# Editing a nanobody against a plasmid stabilization protein

The target is a plasmid stabilization protein from Verrucomicrobiota, or possibly one domain of it. Its site centres on an N-terminal strand and the helix that follows, with neighbouring strands and helices contributing.

Target sequence: MKLVFQREALEEYRDAAAHIAESSAQNSQLFIQRVEAAIAYVLQHPDSNIRGRHGTLRRKVHRQSHWLVYRRLPSDPETIEIIAIAHERRGEEYWEARFRPMEPPATPLK

Starting binder, a 125-residue nanobody: QVQLQESGGGLVQAGGSLRLSCAASGGGYVPLVMGWFRQAPGKEREFVAASRLIPSSTYYADSVRGRFTISRDNAKNTVYLEMNSLKPEDTAVYYCAATIVLTRRVYLESAYDFWGQGTQVTVSS

Modelled complex:
């Protein structure tokens, strides 16, 4: 499985880690490790997680207040698109604006 | 589409240091791997270093390990190559490369979708 990461998803992931680090660098590192573990699981088991709106799936980040929201790209189902690292208190609608036409990876050495 | 802009090249005496920068802009997806390749006159382009974002990892060619340090400022989508203890053999055009696709094949040119124009590094004896 290939993985791509939407800019907005990476931004909110970094913001969450930075926010946690304000009170505990150790907890921020645990958050990062647990998000990475959730991503690794999704890459190995892309269809085994909770289905959501608009053909997305979600996986709870272990012992964290966040969901990993992703989909298999319709244009390339071998690619997982990370749409959000969503705090559980946010509504599901906020990441729905992130469904955009896929920019396929360019062929190397164009 | 992601665009890459290198800077920081130049002329330096052997034993000196340089810091290269590569800023990524554009595109809706984040470059998950950013790295550096180099090409000396008459040689094939070779891997120098890469920064993989997830999981966070750094990779070095054996010829630069211990002398070069790659780092990344994620807020600026910028990768840096700090080059110390430079040798005449390090003289080359240095190219920034990036991919939005997560890969373990960071040493291969074919893993990278986007390339900068290159910056010249010249190390005099």
């Amino acid at each position: 499985m290939k993985l791509v990461f939407q800019r907005e998803a990476l931004e909110e992931y970094r913001d969450a880690a930075a926010h946690i680090a304000e009170s505990s660098a150790q907890n921020s590192q645990l958050f990062i490790q647990r998000v990475e573990a959730a991503i690794a699981y999704v890459l190995q088991h892309p269809d085994s997680n909770i289905r959501g709106r608009h053909g997305t799936l979600r996986r709870k980040v272990h012992r964290q207040s966040h969901w990993l929201v992703y989909r298999r790209l319709p244009s390339d189902p071998e690619t997982i698109e990370i749409i959000a690292i969503a705090h559980e208190r946010r509504g599901e609608e906020y990441w729905e604006a992130r469904f955009r036409p896929m920019e396929p990876p360019a062929t190397p050495l164009k | 589409q992601v665009q890459l802009q290198e800077s920081g090249g130049g002329l330096v005496q052997a034993g000196g240091s340089l810091r290269l920068s590569c800023a990524a802009s554009g595109g809706g997806y984040v470059p998950l791997v950013m790295g550096w390749f180099r090409q000396a006159p008459g040689k094939e382009r070779e891997f120098v270093a890469a920064s993989r974002l997830i999981p966070s990892s750094t990779y070095y060619a054996d010829s630069v390990r211990g002398r070069f340090t790659i780092s990344r400022d994620n807020a600026k989508n910028t990768v840096y190559l700090e080059m110390n203890s430079l040798k005449p053999e390090d003289t080359a055009v240095y190219y920034c490369a990036a991919t939005i696709v997560l890969t373990r094949r960071v040493y291969l040119e074919s893993a990278y979708d986007f390339w900068g124009q290159g910056t010249q590094v010249t190390v005099s004896s």

Numbering runs sequentially along each chain, not by an antibody scheme, and CDR1 to CDR3 are the nanobody's binding loops. All structures and binding outcomes here are computed, not measured. Each step edits the working design, the best binder so far, and is compared with it.

## Step 1: leucine 32 to isoleucine, leucine 102 to methionine, tyrosine 112 to phenylalanine

Problem: Would this variant bind more weakly than the working design, or more strongly?

Solution: Far more weakly, the model predicts, so the edits are dropped. Binder Leu32 rests against target Leu3 and Phe5, and binder Leu102 against Leu3, while binder Tyr112 has no steady partner. The variant cannot be placed reliably, so its contacts offer no explanation.

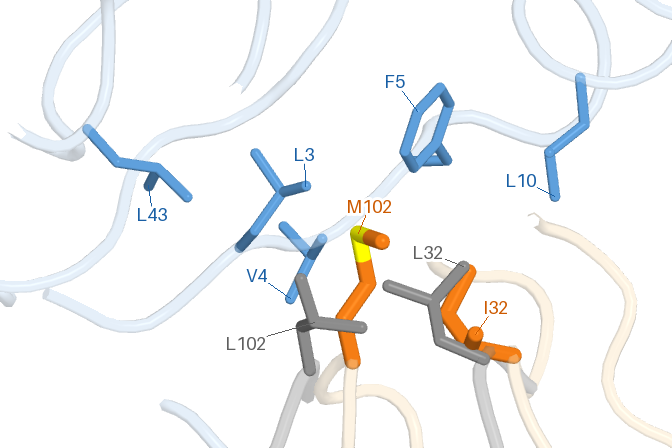
Leucine 102 to methionine and leucine 32 to isoleucine, with old side chains gray, new ones orange and target residues, including Leu3 and Phe5, blue. Throughout, dashed lines are the polar contacts of just the one model drawn; the description keeps to bonds found in a majority of the models.

## Step 2: glycine 28 to arginine, serine 56 to alanine, valine 101 to isoleucine

Problem: Do these edits reduce binding to the target?

Solution: No, they increase predicted binding, and all three are kept. In CDR1, Arg28 retains the backbone hydrogen bond to target Arg7. It adds a salt bridge with target Glu81 and a hydrogen bond to the backbone of target Arg98, despite the positive target Arg71 nearby. Contacts at the other two positions are unchanged, so arginine is the plausible cause, though it is not tested alone.

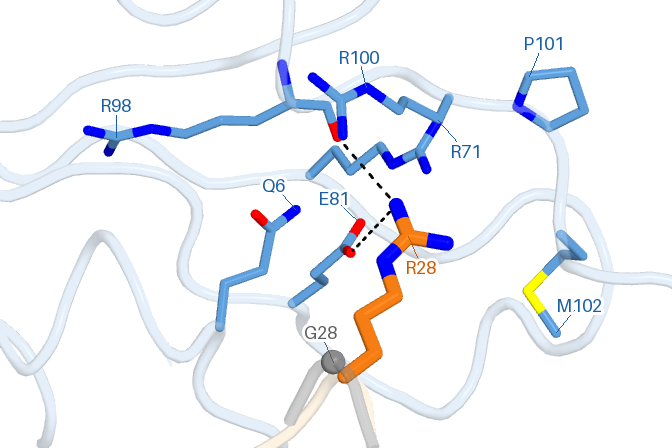
Glycine 28 to arginine, with target Arg71, Glu81 and Arg98.

## Step 3: isoleucine 101 to proline

Problem: What is the expected binding outcome of this CDR3 edit?

Solution: Greatly diminished binding is expected, so Ile101 stays. It lies against target Lys2, whereas proline only grazes the target strand. Proline's rigid ring may distort the loop beside binder Leu102, which pairs backbone to backbone with target Leu3.

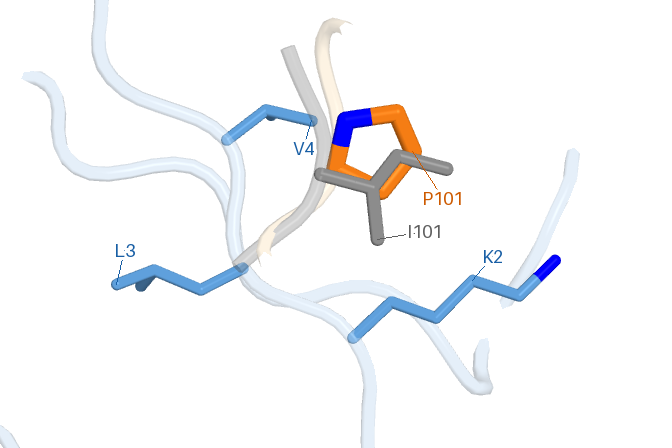
Isoleucine 101 to proline, with target Lys2, Leu3 and Val4.

## Step 4: arginine 28 to glycine, arginine 52 to leucine, isoleucine 100 to arginine

Problem: Determine whether binding rises after these edits.

Solution: No, predicted binding falls sharply, and none is kept. The binder gives up the Arg28 side chain and puts a charge where Ile100 meets the nonpolar target Val4. Either could hurt, but with no reliable structure the cause stays open.

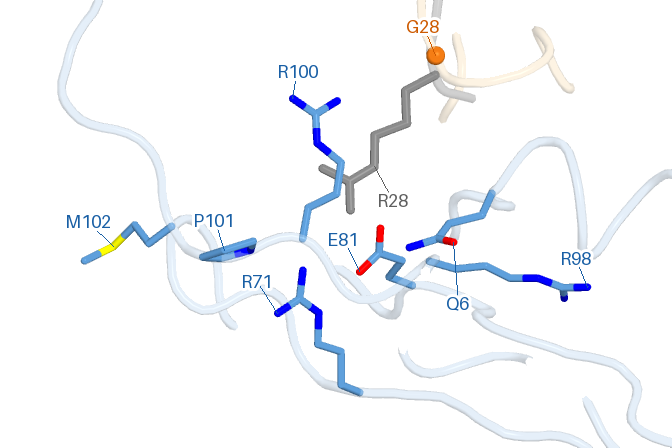
Arginine 28 to glycine, with target Arg71, Glu81 and Arg98.

## Step 5: valine 30 to threonine

Problem: Would the threonine variant bind more weakly or more strongly?

Solution: More strongly, by prediction, and Thr30 joins the working design. It keeps valine's backbone hydrogen bond with target Phe5 and its contact with target Leu10. It no longer leans on target Arg7, which also loses a hydrogen bond with binder Gly26. A more polar residue of the same shape may suit this spot, but the contacts do not explain the gain.

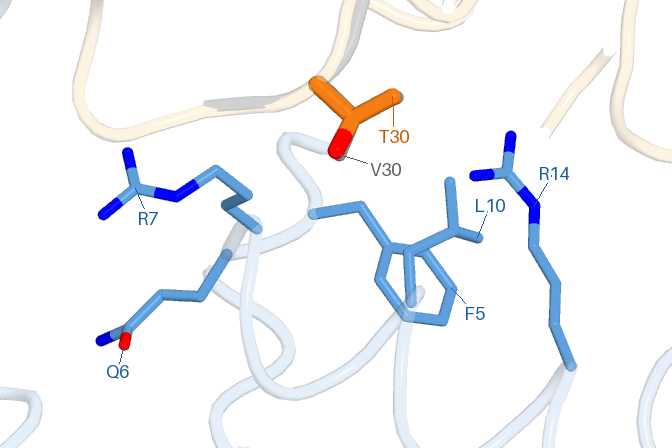
Valine 30 to threonine, with target Phe5, Arg7 and Leu10.

## Step 6: isoleucine 100 to glycine

Problem: Does this edit reduce binding?

Solution: Yes, it greatly reduces modelled binding and is discarded. Packing against target Val4 disappears and the nanobody shifts. Binder Leu32 and Ile54 leave target Phe5, although CDR2 gains contacts with target Leu10, Tyr13 and Glu36. Glycine may leave CDR3 too flexible to hold its position.

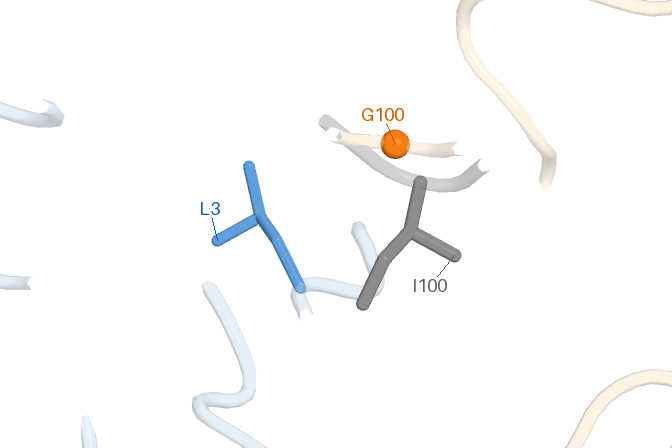
Isoleucine 100 to glycine beside target Leu3, with the old binder laid onto the new pose.

## Step 7: glycine 27 to aspartate, arginine 28 to glutamine, threonine 30 to methionine

Problem: What is the expected outcome of these CDR1 edits?

Solution: Much weaker binding is expected, so the working design stands. Binder Gln28 loses the hydrogen bond to target Arg98, and binder Met30 loses both the backbone bond to target Phe5 and the contact with target Leu10. New packing elsewhere, including binder Tyr29 on target Pro104 and Pro105, apparently cannot compensate.

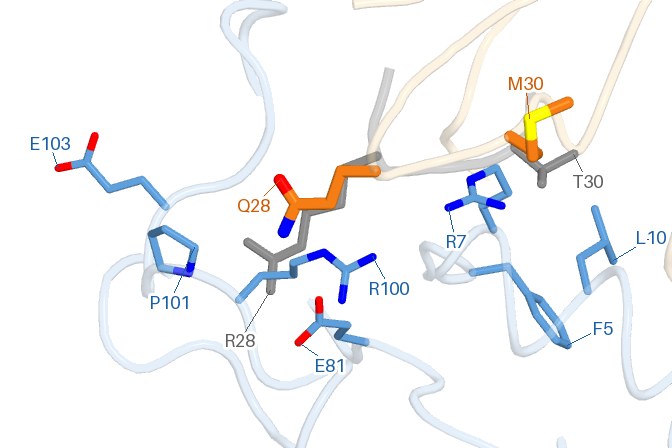
Arginine 28 to glutamine and threonine 30 to methionine, with target Phe5, Arg7 and Arg100.

## Step 8: threonine 30 to glutamate

Problem: Determine whether binding rises with glutamate here.

Solution: No, predicted binding falls, and Thr30 stays. Glutamate keeps threonine's contacts and adds salt bridges with target Arg7 and Arg14, so contacts alone do not explain the result. Stripping water from a charge beside target Leu10 may cost more than the bridges repay.

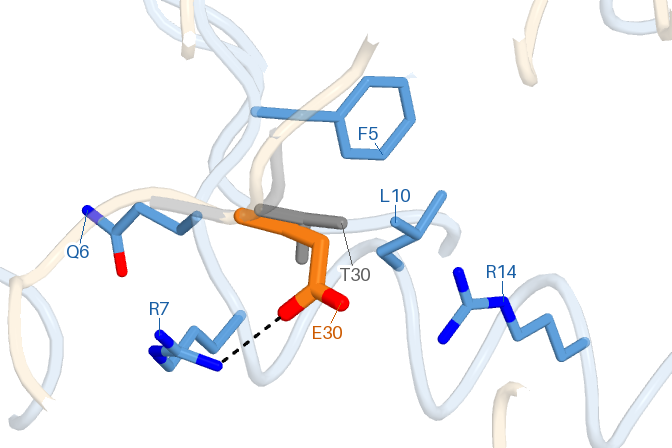
Threonine 30 to glutamate, with target Arg7, Leu10 and Arg14.

## Step 9: threonine 30 to valine, isoleucine 100 to threonine, isoleucine 101 to valine

Problem: Would this combination bind more weakly or more strongly?

Solution: Far more weakly in the model, so it is set aside. Binder Val30 regains contact with target Arg7, while binder Arg28 loses its backbone bond to that residue. Binder Thr100 only brushes target Leu3 and Val4. Undoing step 5 probably contributes, but the three effects cannot be separated.

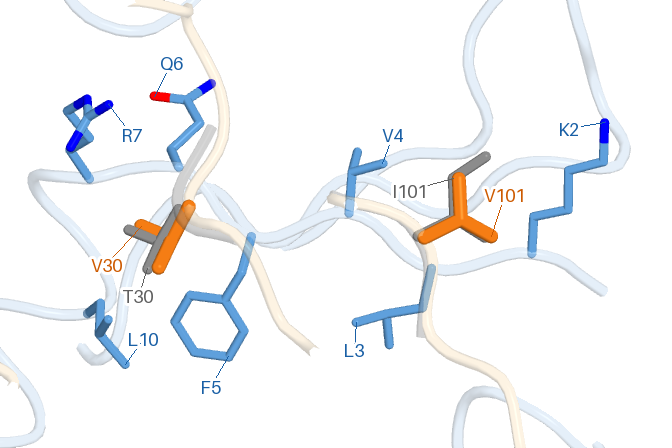
Threonine 30 to valine and isoleucine 101 to valine, with target Lys2, Arg7 and Leu10.

## Step 10: tyrosine 29 to asparagine

Problem: Does asparagine at this CDR1 position reduce binding?

Solution: Yes, predicted binding drops steeply, and Tyr29 stays. Tyrosine spreads across target Val4, Phe5, Gln6 and Glu81. Asparagine keeps the hydrogen bond to Glu81 and adds one to the Phe5 backbone, but stops packing against Gln6 and Glu81. The ring's broad surface seems worth more than an extra hydrogen bond.

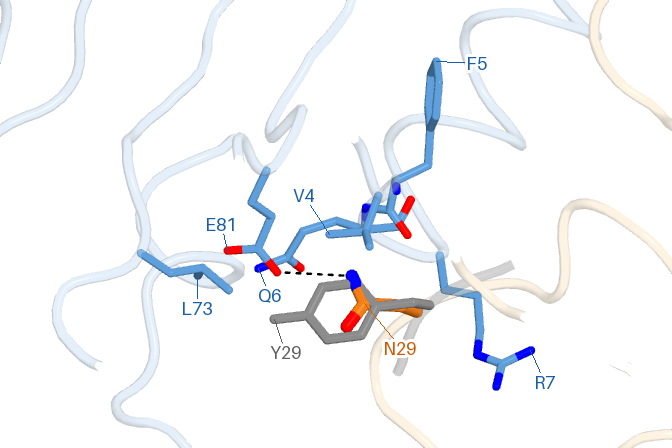
Tyrosine 29 to asparagine, with target Val4, Phe5, Gln6 and Glu81.

## Step 11: glycine 27 to phenylalanine, arginine 28 to glutamate

Problem: What is the expected outcome of this pair?

Solution: Diminished binding is expected, and neither edit is kept. The nanobody shifts, and both positions lose their backbone hydrogen bonds to target Arg7. Binder Glu28 also lacks the bond to target Arg98 and sits near target Glu103, where like charges may repel.

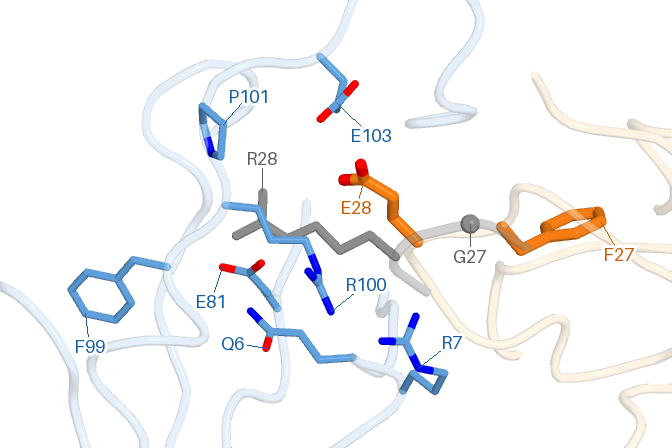
Arginine 28 to glutamate and glycine 27 to phenylalanine, with target Arg7, Arg100 and Glu103.

## Step 12: arginine 28 to tryptophan, leucine 32 to valine, aspartate 113 to glutamate

Problem: Determine whether binding rises after these three edits.

Solution: No, computed binding falls a long way, and all are dropped. Binder Trp28 lies against target Gln6, Arg98 and Arg100 but makes no hydrogen bond to Arg98. The binder's shorter Val32 scarcely reaches target Phe5, and its Glu113 loses contact with target Thr107. Any of these losses could matter.

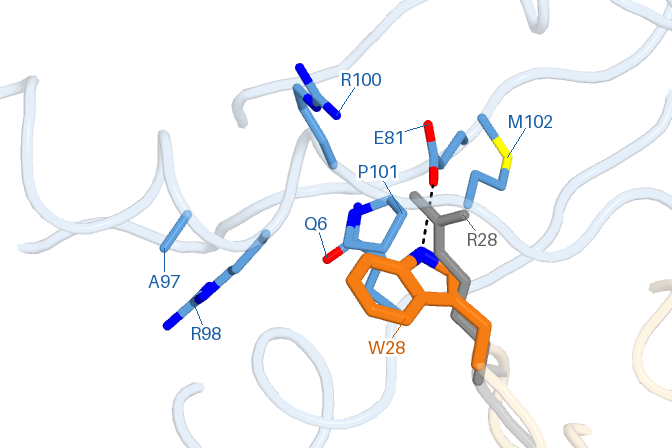
Arginine 28 to tryptophan, with target Gln6, Arg98 and Arg100.

## Step 13: arginine 28 to serine

Problem: Would the serine variant bind more weakly or more strongly?

Solution: Far more weakly, by prediction, so Arg28 remains. Serine keeps the backbone bond to target Arg7 but trades the hydrogen bond to target Arg98 for one to target Glu103. This single edit isolates the arginine side chain and suggests that its reach and hydrogen-bonding tip matter.

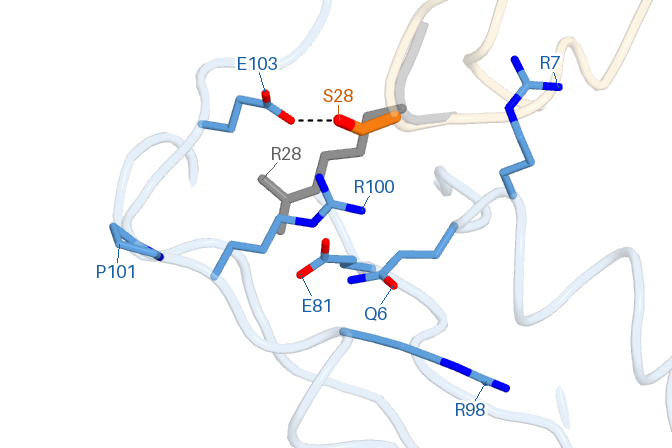
Arginine 28 to serine, with target Arg7, Arg98 and Glu103.

## Step 14: leucine 32 to isoleucine, isoleucine 54 to leucine, aspartate 113 to serine

Problem: Do these edits reduce binding?

Solution: Yes, they greatly reduce predicted binding and are discarded. Binder positions 32 and 54 still touch target Phe5, while binder Ser113 loses target Thr107. Altered branching may fit the Phe5 ring less well, but the contacts hardly account for so large a drop.

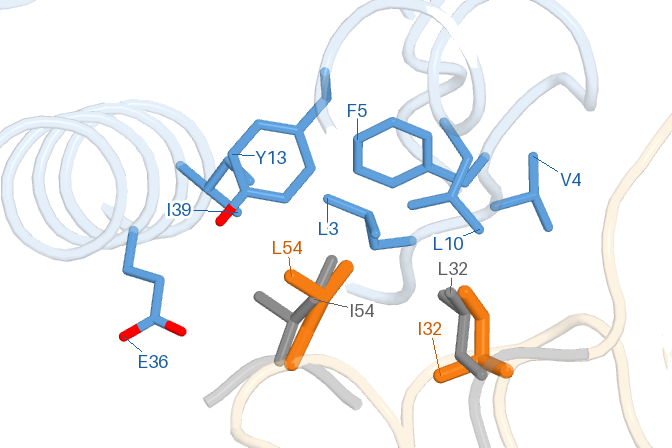
Isoleucine 54 to leucine and leucine 32 to isoleucine, with target Phe5, Leu10 and Ile39.

## Step 15: isoleucine 100 to threonine, alanine 111 to valine

Problem: What is the expected outcome of these CDR3 edits?

Solution: Improved binding is expected, and both are carried forward. Binder Thr100 only skims the target strand where isoleucine rests on Val4, and binder Val111 has no steady target contact, so the contacts leave the gain unexplained. An effect on loop shape is possible. Thr100 also appears in the variant dropped at step 9, so the accompanying edits seem to matter.

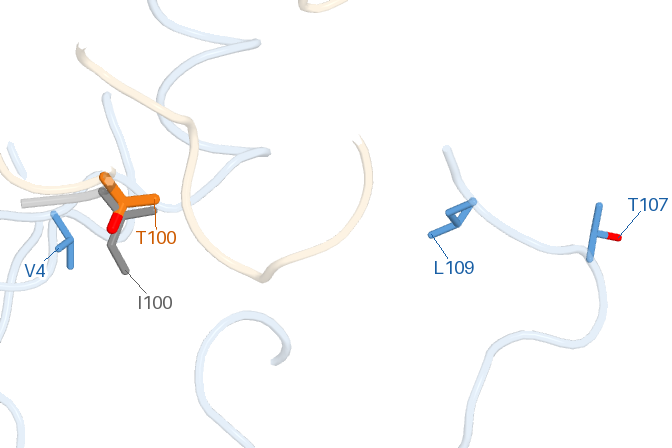
Isoleucine 100 to threonine, with target Val4, Thr107 and Leu109.

## Step 16: glycine 27 to lysine, threonine 30 to isoleucine

Problem: Determine whether binding rises with this pair.

Solution: No, modelled binding falls sharply, and neither edit stays. Binder Lys27 keeps the backbone bond to target Arg7, but binder Ile30 loses its backbone bond to target Phe5, and binder Arg28 lets go of target Arg98. Added bulk or charge may displace CDR1.

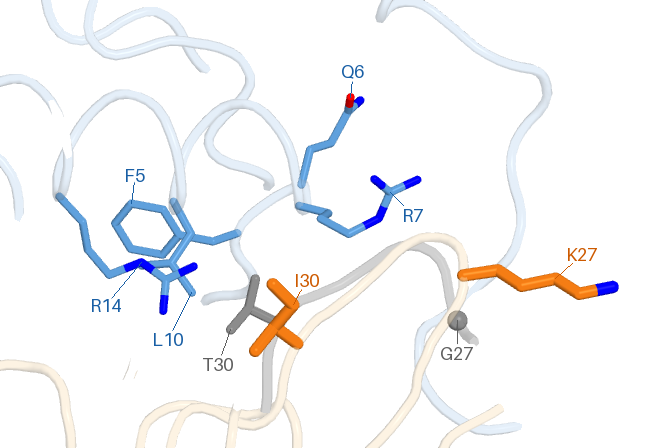
Threonine 30 to isoleucine and glycine 27 to lysine, with target Phe5, Arg7 and Leu10.

## Step 17: threonine 100 to glutamine, isoleucine 101 to threonine

Problem: Would this variant bind more weakly or more strongly?

Solution: Far more weakly, the model predicts, so it is dropped. Local contacts change little, yet CDR1 loses hydrogen bonds to target Phe5, Arg7 and Arg98 as CDR2 gains packing against target Leu10. Edits in CDR3 apparently affect how the other loops sit.

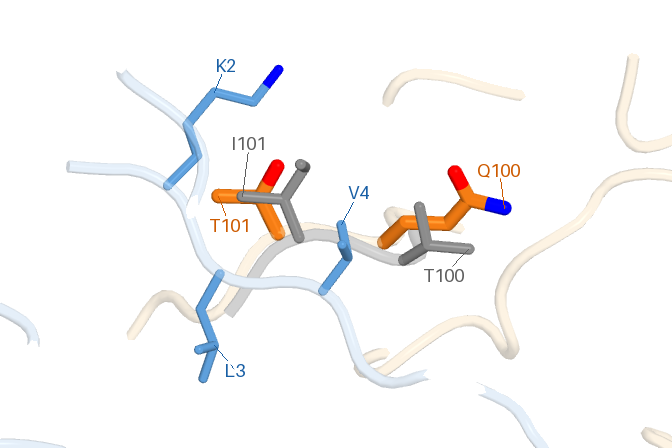
Isoleucine 101 to threonine and threonine 100 to glutamine, with target Lys2, Leu3 and Val4.

## Step 18: arginine 28 to lysine, tyrosine 29 to tryptophan

Problem: Does this pair reduce binding?

Solution: Yes, predicted binding is much lower, and the working design stands. Binder Lys28 keeps the salt bridge with target Glu81 but loses the bond to target Arg98. Binder Trp29 still hydrogen-bonds to Glu81, but trades packing against it for target Leu73. Positive charge alone may not replace arginine, though tryptophan could also be responsible.

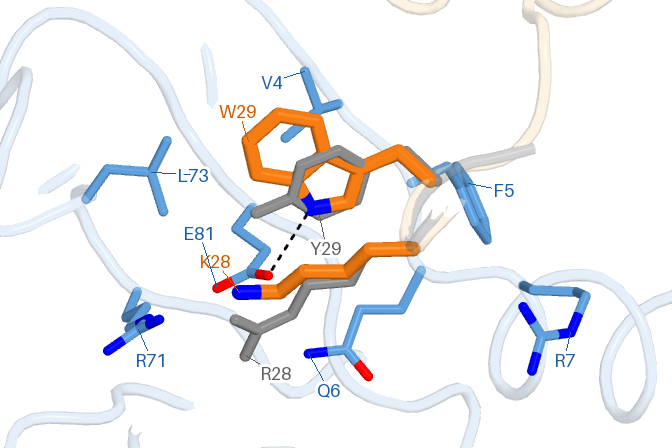
Tyrosine 29 to tryptophan and arginine 28 to lysine, with target Arg71, Leu73 and Glu81.

## The resulting design

The overall best is the design from step 15, predicted to bind far better than the start and with a confidently modelled interface. It carries glycine 28 to arginine, valine 30 to threonine, serine 56 to alanine, isoleucine 100 to threonine, valine 101 to isoleucine and alanine 111 to valine.

Final sequence: QVQLQESGGGLVQAGGSLRLSCAASGGRYTPLVMGWFRQAPGKEREFVAASRLIPASTYYADSVRGRFTISRDNAKNTVYLEMNSLKPEDTAVYYCAATTILTRRVYLESVYDFWGQGTQVTVSS

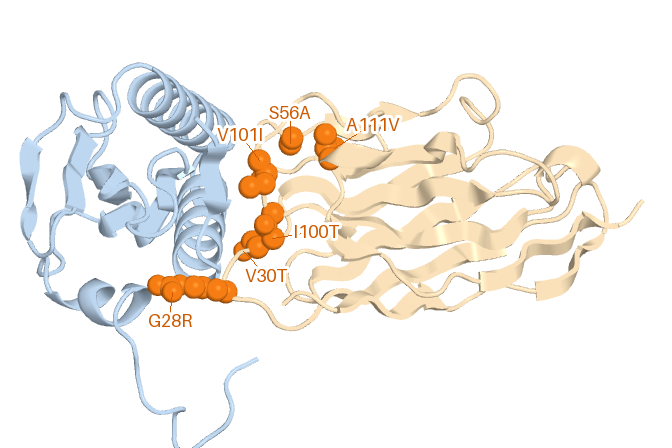
The whole final complex, target pale blue and binder pale orange, with side chains that differ from the start as orange spheres.

## What does this target want from a binder?

The predictions favor backbone hydrogen bonds along the target's N-terminal segment, from binder Leu102 to Leu3, Thr30 to Phe5 and Arg28 to Arg7. In CDR1 they favor arginine at 28, reaching target Arg98 and, in some models, Glu81. They also favor a broad tyrosine ring at 29 and a small, uncharged threonine at 30.

Binder Leu32 and Ile54 supply nonpolar packing against target Phe5, and binder Ile101 rests on target Lys2. Position 100 fares best with a beta-branched side chain, either isoleucine or, alongside Val111, threonine.

Single edits argue against serine at 28, asparagine at 29, glutamate at 30, glycine at 100 and proline at 101. Even combinations of conservative swaps are predicted to bind much worse, and an added salt bridge or hydrogen bond is no guarantee of a predicted gain.